The target is a Transposase Tn5 dimerisation domain-containing protein from a Planctomycetia bacterium.

Target sequence: MAIDMIIAWRIHYLTTLGQETPDVPCTVYFSDSEWKALTTFANKVKEPPDLPPSLNDAVRLLGKLGGHLGRRGDGHPGSEVLWRGMSRLADIEVAYELYTT

Starting minibinder sequence: QSFAARTFDSLQLKDPRLRRLVEAYLEWVDEQHRRVVAYNPGKAARLREIYESFVRYLGAELRREDEEIMAQ

Folding the sequences together gives this model.
Amino acid sequence: MAIDMIIAWRIHYLTTLGQETPDVPCTVYFSDSEWKALTTFANKVKEPPDLPPSLNDAVRLLGKLGGHLGRRGDGHPGSEVLWRGMSRLADIEVAYELYTT
Amino acid sequence: QSFAARTFDSLQLKDPRLRRLVEAYLEWVDEQHRRVVAYNPGKAARLREIYESFVRYLGAELRREDEEIMAQ
């Protein structure tokens, strides 16, 4: 329970920072392997971009990975979807590290 | 000593697993805050408010969890 509580609050902090400082690079929060796995898998492309996305864009990609389609036009995925996306990213990151040089 | 470190120390958490978890999270949250402020120093005051608000809220939740564990 305590671990889930802390994970939930990290996601809420990420969401708030993405709204307040949308333009900071996502590397303030995500490691290099994390944002590269996120960008490739959420966008279904073979290679990450040369530069890390903004924090706001990374939050949206994380939601997309967790199943958020941007319904209702609010533009921001909810915490449950982000939690699901973070879990998927952890699994994908393991695979990404194993299969990239 | 950072605000987060002082806040979490003041909780006097009794469960050793919670204490270890807080110690690991403390380093991450302080580094995260430092990075975002360094990138956007013009928003330092607002970012400080966000940081302190989350630290206080997490602290209240951790205290409640510690009390529930000790009551079992």
């Amino acid at each position: 329970m305590a671990i889930d509580m802390i994970i939930a609050w990290r996601i809420h902090y990420l969401t708030t920072l993405g709204q307040e400082t949308p333009d900071v690079p996502c590397t303030v929060y995500f490691s290099d392997s994390e944002w590269k796995a996120l960008t490739t898998f959420a966008n279904k492309v073979k290679e990450p971009p040369d530069l890390p996305p903004s924090l706001n864009d990374a939050v949206r990609l994380l939601g997309k990975l967790g199943g958020h389609l941007g319904r209702r036009g609010d533009g921001h995925p909810g915490s449950e979807v982000l939690w699901r996306g973070m879990s998927r990213l952890a699994d994908i990151e393991v695979a990404y590290e194993l299969y990239t040089t | 000593q950072s605000f987060a470190a002082r806040t979490f120390d003041s909780l006097q958490l009794k469960d050793p697993r919670l204490r270890r978890l807080v110690e690991a999270y403390l380093e991450w949250v302080d580094e995260q805050h430092r990075r975002v402020v360094a990138y956007n120093p013009g928003k330092a005051a607002r970012l400080r408010e966000i940081y302190e608000s989350f630290v206080r809220y997490l602290g209240a939740e951790l205290r409640r969890e510690d009390e529930e564990i000790m009551a079992q």

Every complex described here is a computed model, and every binding outcome is a prediction rather than a measurement.

Introduced into the binder's second helix, L18Y and R35V give a lower predicted affinity. Binder L18 only grazes target A2, while binder R35 hydrogen-bonds to the backbone of target T27 and rests on target V28. The variant cannot be placed reliably on the target, and neither change can be blamed alone. The starting design remains the template, meaning the best design so far, on which each variant is built.

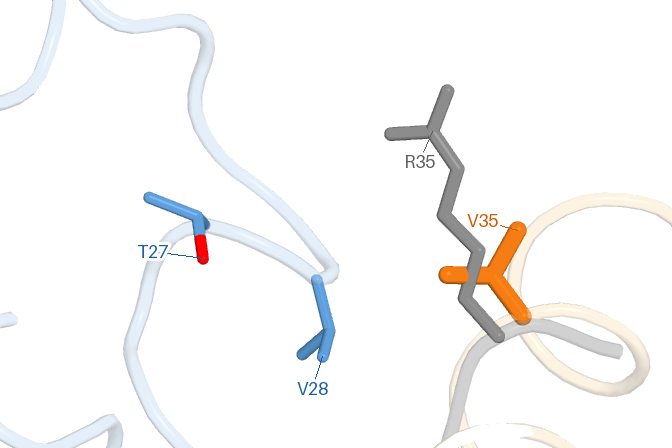
R35V beside target T27 and V28, with the old side chain in gray, the new one in orange and target residues in blue. Each close-up shows one of several predicted models, with close polar atoms joined by dashes; the text goes by what most predictions agree on, which may be fewer bonds.

With L21W and E61F in place, the binder is predicted to underperform the template. Binder L21, in helix 2, lies against target A2, I3 and I6, and binder E61, in helix 3, against target W9. The larger rings may crowd these sites, but the modelled arrangement is too uncertain to tell. Both changes are dropped.

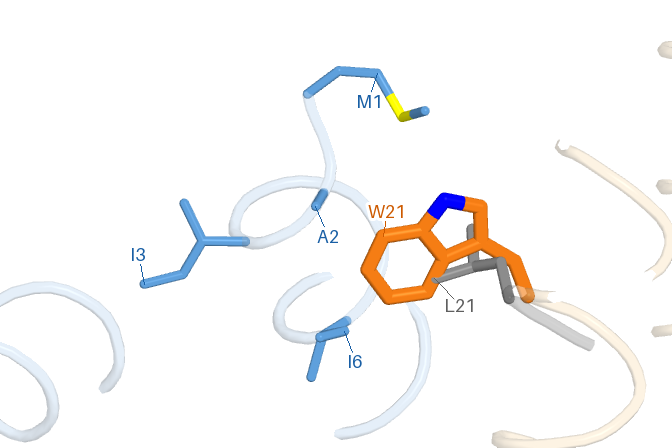
L21W with target M1, A2, I3 and I6.

Engineered into the template, Y39L and K43R are expected to loosen binding. Binder Y39, at the end of helix 2, covers target V24 and P25, and binder K43, in the following loop, hydrogen-bonds to the backbone of target E20. No dependable model of the new contacts emerges to explain the result, and the template stays.

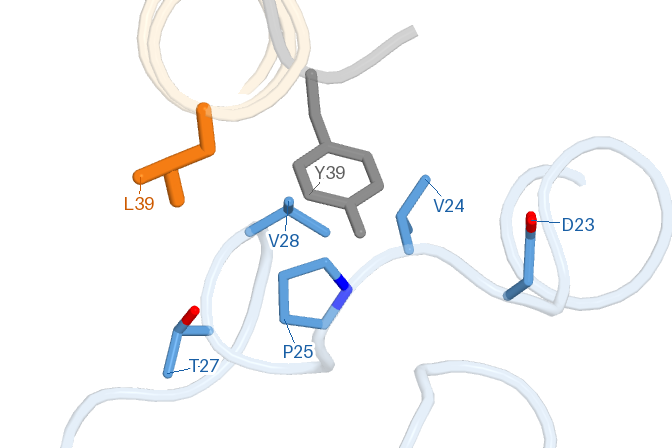
Y39L near target D23, V24, P25, T27 and V28.

W28F in the binder is predicted to be on par with the template. The helix 2 tryptophan touches target R10, Y13 and Y29, whereas the smaller phenylalanine reaches only R10. Binder Y25 gains contact with target W9, and binder I50 loses target Y13. A smaller aromatic ring seems adequate here, but it brings no advantage and W28 is retained.

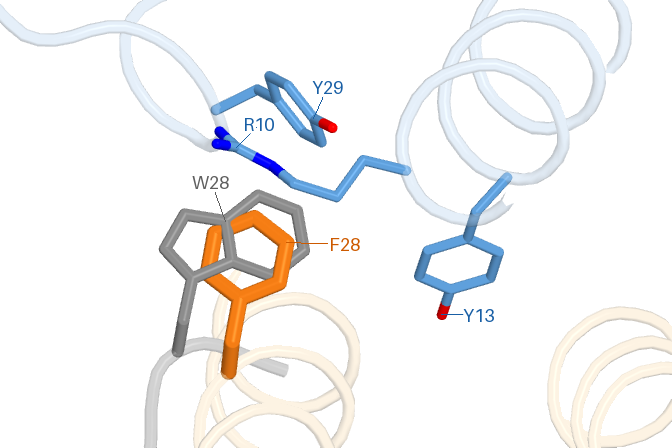
W28F among target R10, Y13 and Y29.

Introduced into helix 3, F54H improves the computed affinity. Phenylalanine sits against target W9, H12, Y13 and T16, and histidine keeps W9 and Y13. Elsewhere, binder Y25 picks up target W9 and binder V29 picks up target Y13, while binder L21 leaves target I6. A smaller ring capable of hydrogen bonding may suit this partly polar patch and let its neighbours settle differently. F54H joins the template.

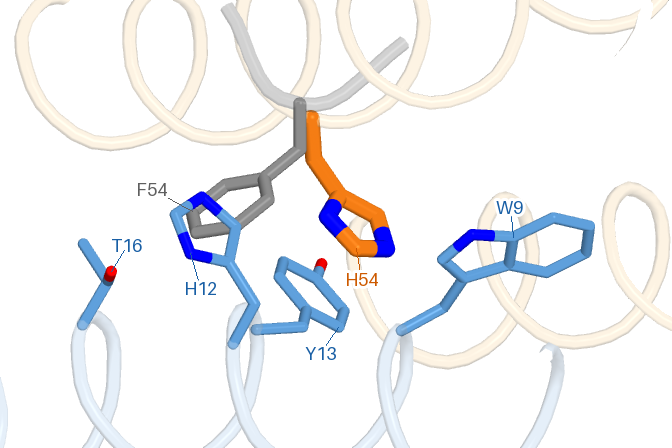
F54H facing target W9, H12, Y13 and T16.

With L58M in place, the binder matches the template in predicted binding. Both leucine and methionine lean on target W9 from helix 3, suggesting that either medium-sized hydrophobic side chain can cover the ring. A hydrogen bond appears between binder H54 and target H12 without a net benefit, and L58 stays.

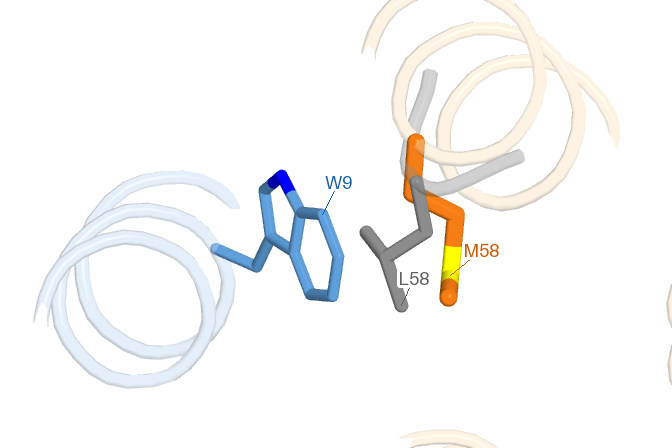
L58M next to target W9.

Engineered into the template, L47A greatly loosens predicted binding. Binder L47, in helix 3, presses against target T21, but alanine makes no lasting contact with the target. A new contact between binder I50 and target L17 does not make up for it. Shortening the side chain probably leaves a gap in the hydrophobic packing, and the change is rejected.

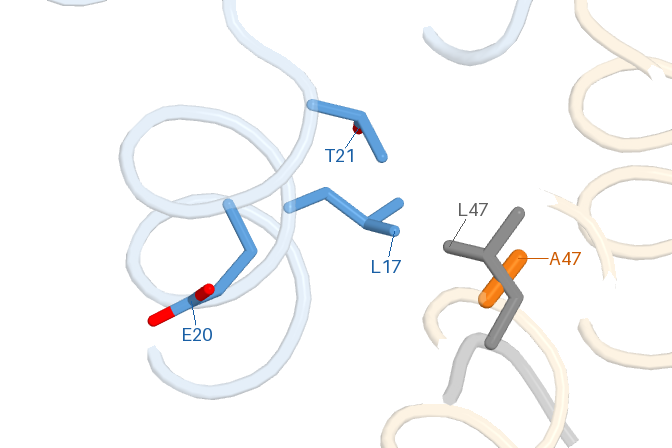
L47A with target L17, E20 and T21.

E65V in the binder is expected to bind about as well as the template. This helix 3 glutamate touches target M1 and M5, and valine keeps only M5. The negative charge appears to matter little beside these nonpolar residues. The template keeps E65.

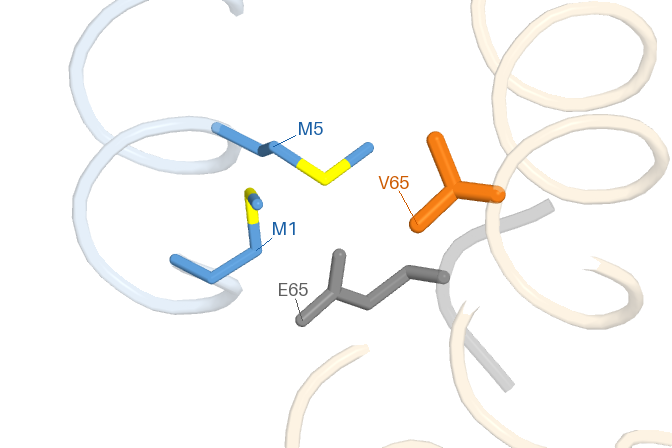
E65V beside target M1 and M5.

Introduced into helix 2, L21I conserves the predicted affinity. In the current template the leucine meets target A2, whereas isoleucine meets target I6. This looks like an even trade between hydrophobic contacts by side chains of equal size, and it is not carried forward.

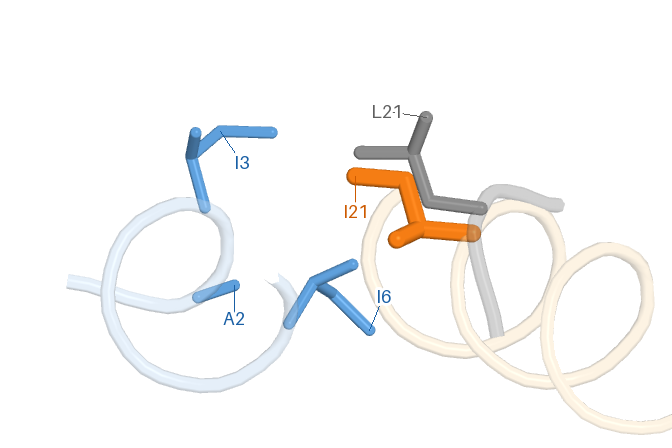
L21I near target A2, I3 and I6.

With L21F and I50Y in place, the binder falls far below the template in predicted binding. Before the changes, binder L21 touches target A2, and binder I50, in helix 3, nestles among target Y13, T16 and E20. Aromatic rings may be too bulky at one or both sites, though the variant yields no trustworthy bound structure to confirm this. Neither change is kept.

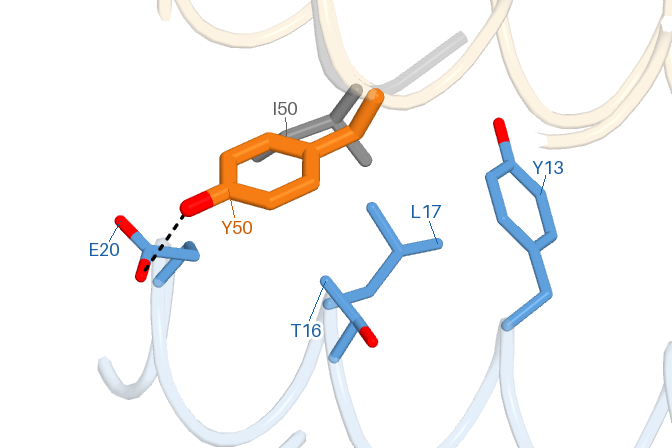
I50Y among target Y13, T16, L17 and E20.

Engineered into the template, Q32R greatly tightens predicted binding. The helix 2 glutamine only brushes target Y13, T27, V28 and Y29, but arginine forms a hydrogen bond to the backbone of target Y29. Arginine is longer, and its guanidinium group is a good donor to backbone carbonyls, so the gain plausibly comes from turning a loose approach into a defined interaction. This variant becomes the template.

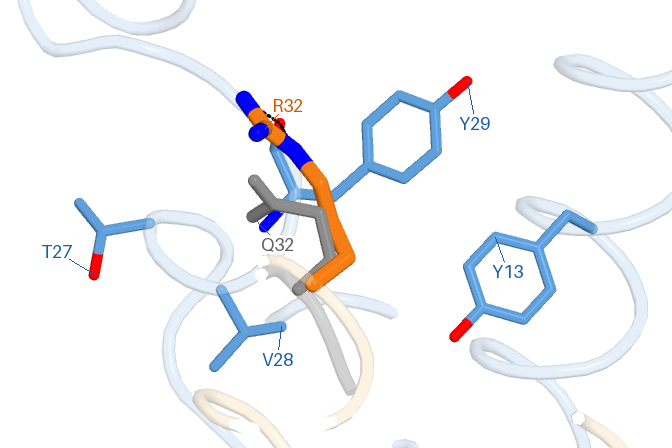
Q32R facing target Y13, T27, V28 and Y29.

H33Q and K43H together are predicted to make a poorer binder than the template. Binder position 33, in helix 2, skims target Y13 with either side chain. In the loop, histidine loses the hydrogen bond that binder K43 makes to the backbone of target E20, while binder R32 gains contact with target Y13. The lost bond is a possible cause, but the pair does not isolate it. Both changes are discarded.

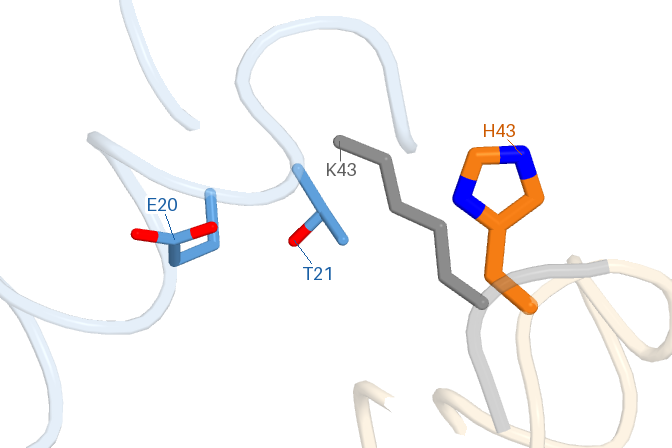
K43H beside target E20 and T21.

Introduced together, Y39A and L62A raise the predicted affinity. Binder A39 keeps the tyrosine's contact with target V24 but gives up target P25. In helix 3, binder L62 rests on target W9, whereas A62 scarcely reaches target M5 and W9. Binder V22 and E61 now lie against that tryptophan, so removing bulk may let the helices seat better. Neither alanine can take the credit alone, and both enter the template.

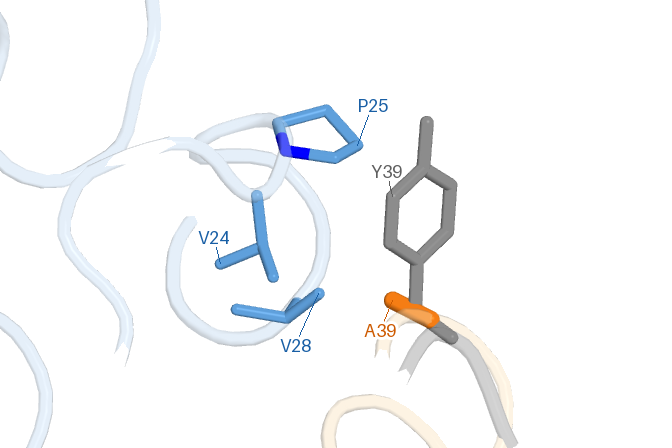
Y39A with target V24, P25 and V28.

With A62E in place, the binder is predicted to underperform the template by a wide margin. Glutamate does reach target W9, but binder E61 loses its hydrogen bond to that residue and binder I50 loses target Y13. A second carboxylate next to binder E61, partly shielded from water by the tryptophan, may cost more than the added contact returns. A62 stays.

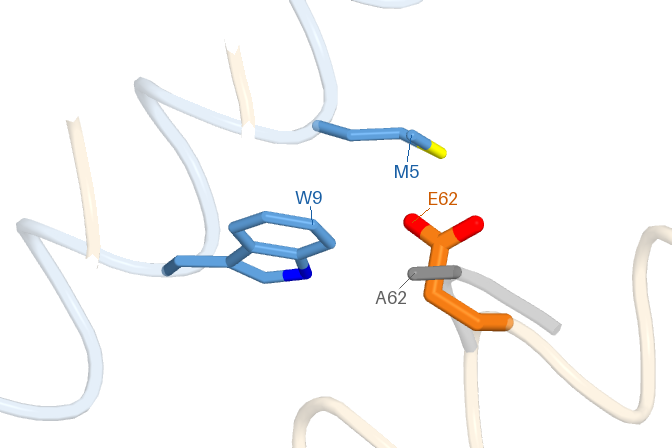
A62E near target M5 and W9.

Engineered into the template, R17I preserves computed binding. The helix 2 arginine has only glancing contact with target A2 and I3, and isoleucine has no persistent contact at all. Binder E61 also stops packing against target W9, at no evident cost. Position 17 appears peripheral, and the template is unchanged.

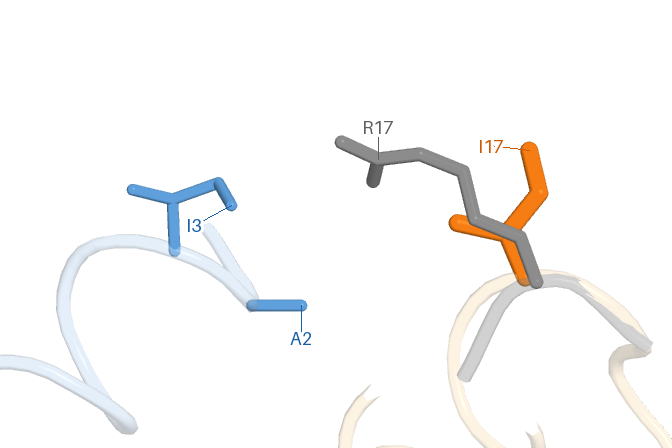
R17I beside target A2 and I3.

Y25D and K43H in the binder are predicted to leave it on par with the template. Binder Y25, in helix 2, lies across target I6, W9 and R10 and hydrogen-bonds to the W9 backbone. Aspartate loses that bond but still touches I6 and W9 and forms a salt bridge with R10. Binder H43 hardly reaches target E20, giving up the lysine's hydrogen bond and salt bridge.

Packing also shifts: binder W28 and V29 gain target W9 and binder R32 gains target Y29, while binder V22 loses target W9 and binder V36 and N40 lose target T21. The gains may offset the losses, or K43H may simply cost little. Neither change is adopted.

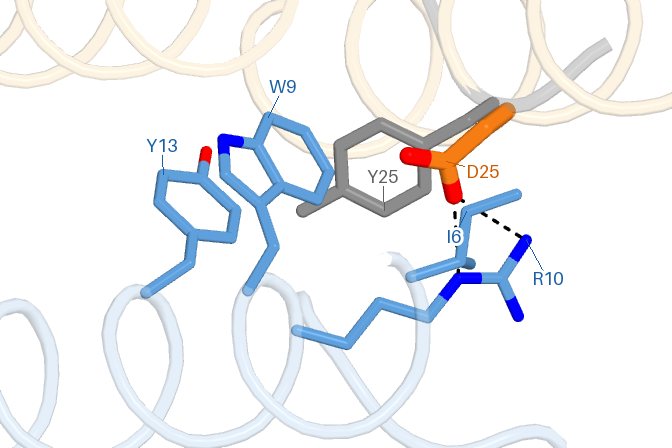
Y25D among target I6, W9, R10 and Y13.

Introduced as a pair, R35L and L47M leave the modelled affinity about the same. Binder L35 keeps target V28 but cannot make the arginine's hydrogen bond to target T27, and binder M47 still covers target T21. Binder L21 gains target I3 and binder R32 gains target Y29, while binder V36 loses target T21 and binder K43 loses its salt bridge to target E20. Set beside L47A, this suggests that position 47 needs hydrophobic reach more than leucine specifically. The template stays.

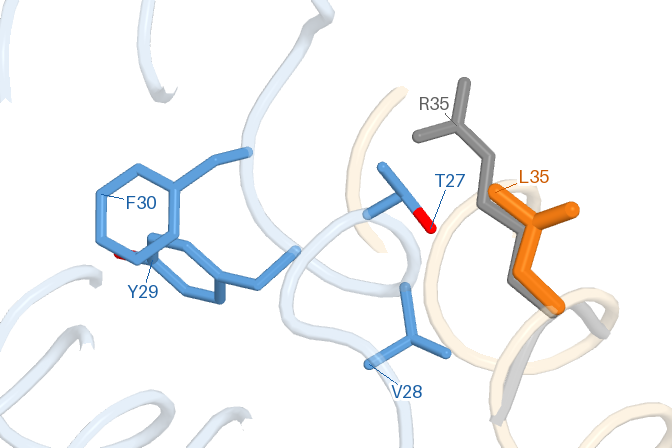
R35L with target T27, V28, Y29 and F30.

With A39V in place, the binder is expected to match the template. Both small side chains touch target V24. Binder L21 gains target I3 and binder R32 gains target Y13, while binder V36, N40 and I50 lose target L17, T21 and Y13, respectively. These shifts seem to balance, and A39 is retained.

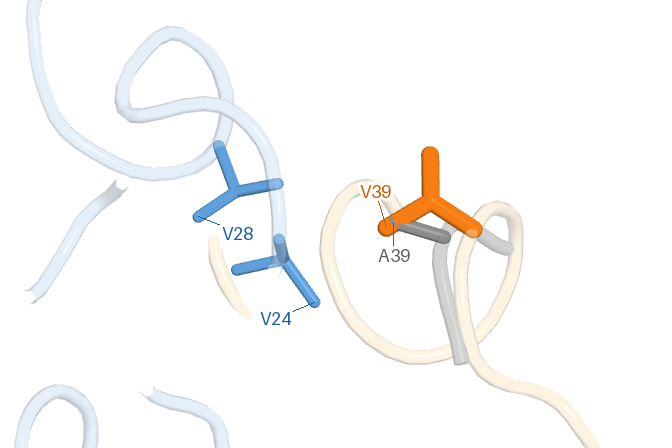
A39V next to target V24 and V28.

L18M and A62V in the binder are predicted to be level with the template. Both turn marginal contacts into closer ones, binder M18 with target A2 and M5, and binder V62 with target W9. Binder L21 gains target I6, but binder E61 no longer packs against target W9. Position 62 seems to tolerate a small nonpolar residue far better than glutamate, although the extra packing earns nothing overall. Neither change is kept.

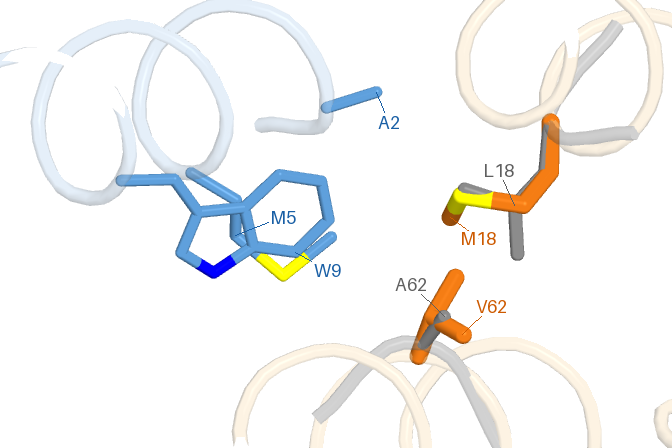
A62V and L18M with target A2, M5 and W9.

The best design overall carries Q32R, Y39A, F54H and L62A. It is predicted to bind far better than the starting design, and its interface is modelled with confidence.

Final sequence: QSFAARTFDSLQLKDPRLRRLVEAYLEWVDERHRRVVAANPGKAARLREIYESHVRYLGAEARREDEEIMAQ

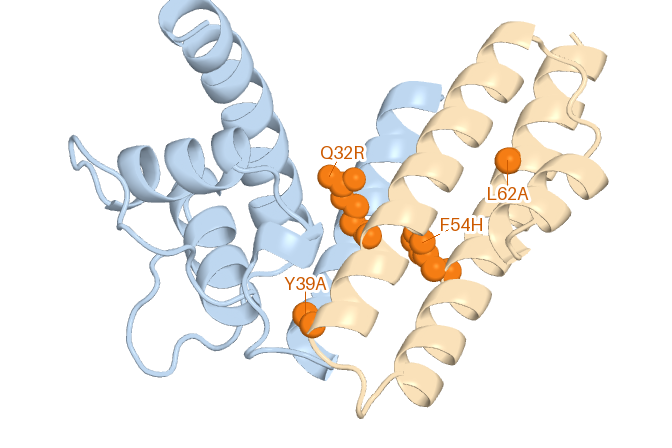
The whole final complex, with the target in pale blue, the binder in pale orange and the side chains that differ from the start as orange spheres.

For this target, the predictions favor a binder whose second and third helices enclose target W9 and Y13. Binder V22, Y25, H54, L58 and E61 surround the tryptophan, and binder W28, V29, I50 and H54 meet the tyrosine. The clearest preferences in the binder come from single changes: arginine at 32 to reach the backbone of target Y29, histidine over phenylalanine at 54 beside target H12, and a long hydrophobic side chain at 47 to cover target T21.

Small nonpolar residues are favored at binder positions 39 and 62, though their benefit is seen only jointly. Binder K43 and R46 supply positive charge to target E20, with mixed evidence on how much the lysine matters. Binder positions 21, 28 and 58 accept similar side chains, and 17 and 65 can lose their charge. The predictions argue most directly against alanine at 47 and glutamate at 62. Aromatic residues at binder positions 18, 21, 50 and 61 also look best avoided, with less certainty, because each appears only alongside another change.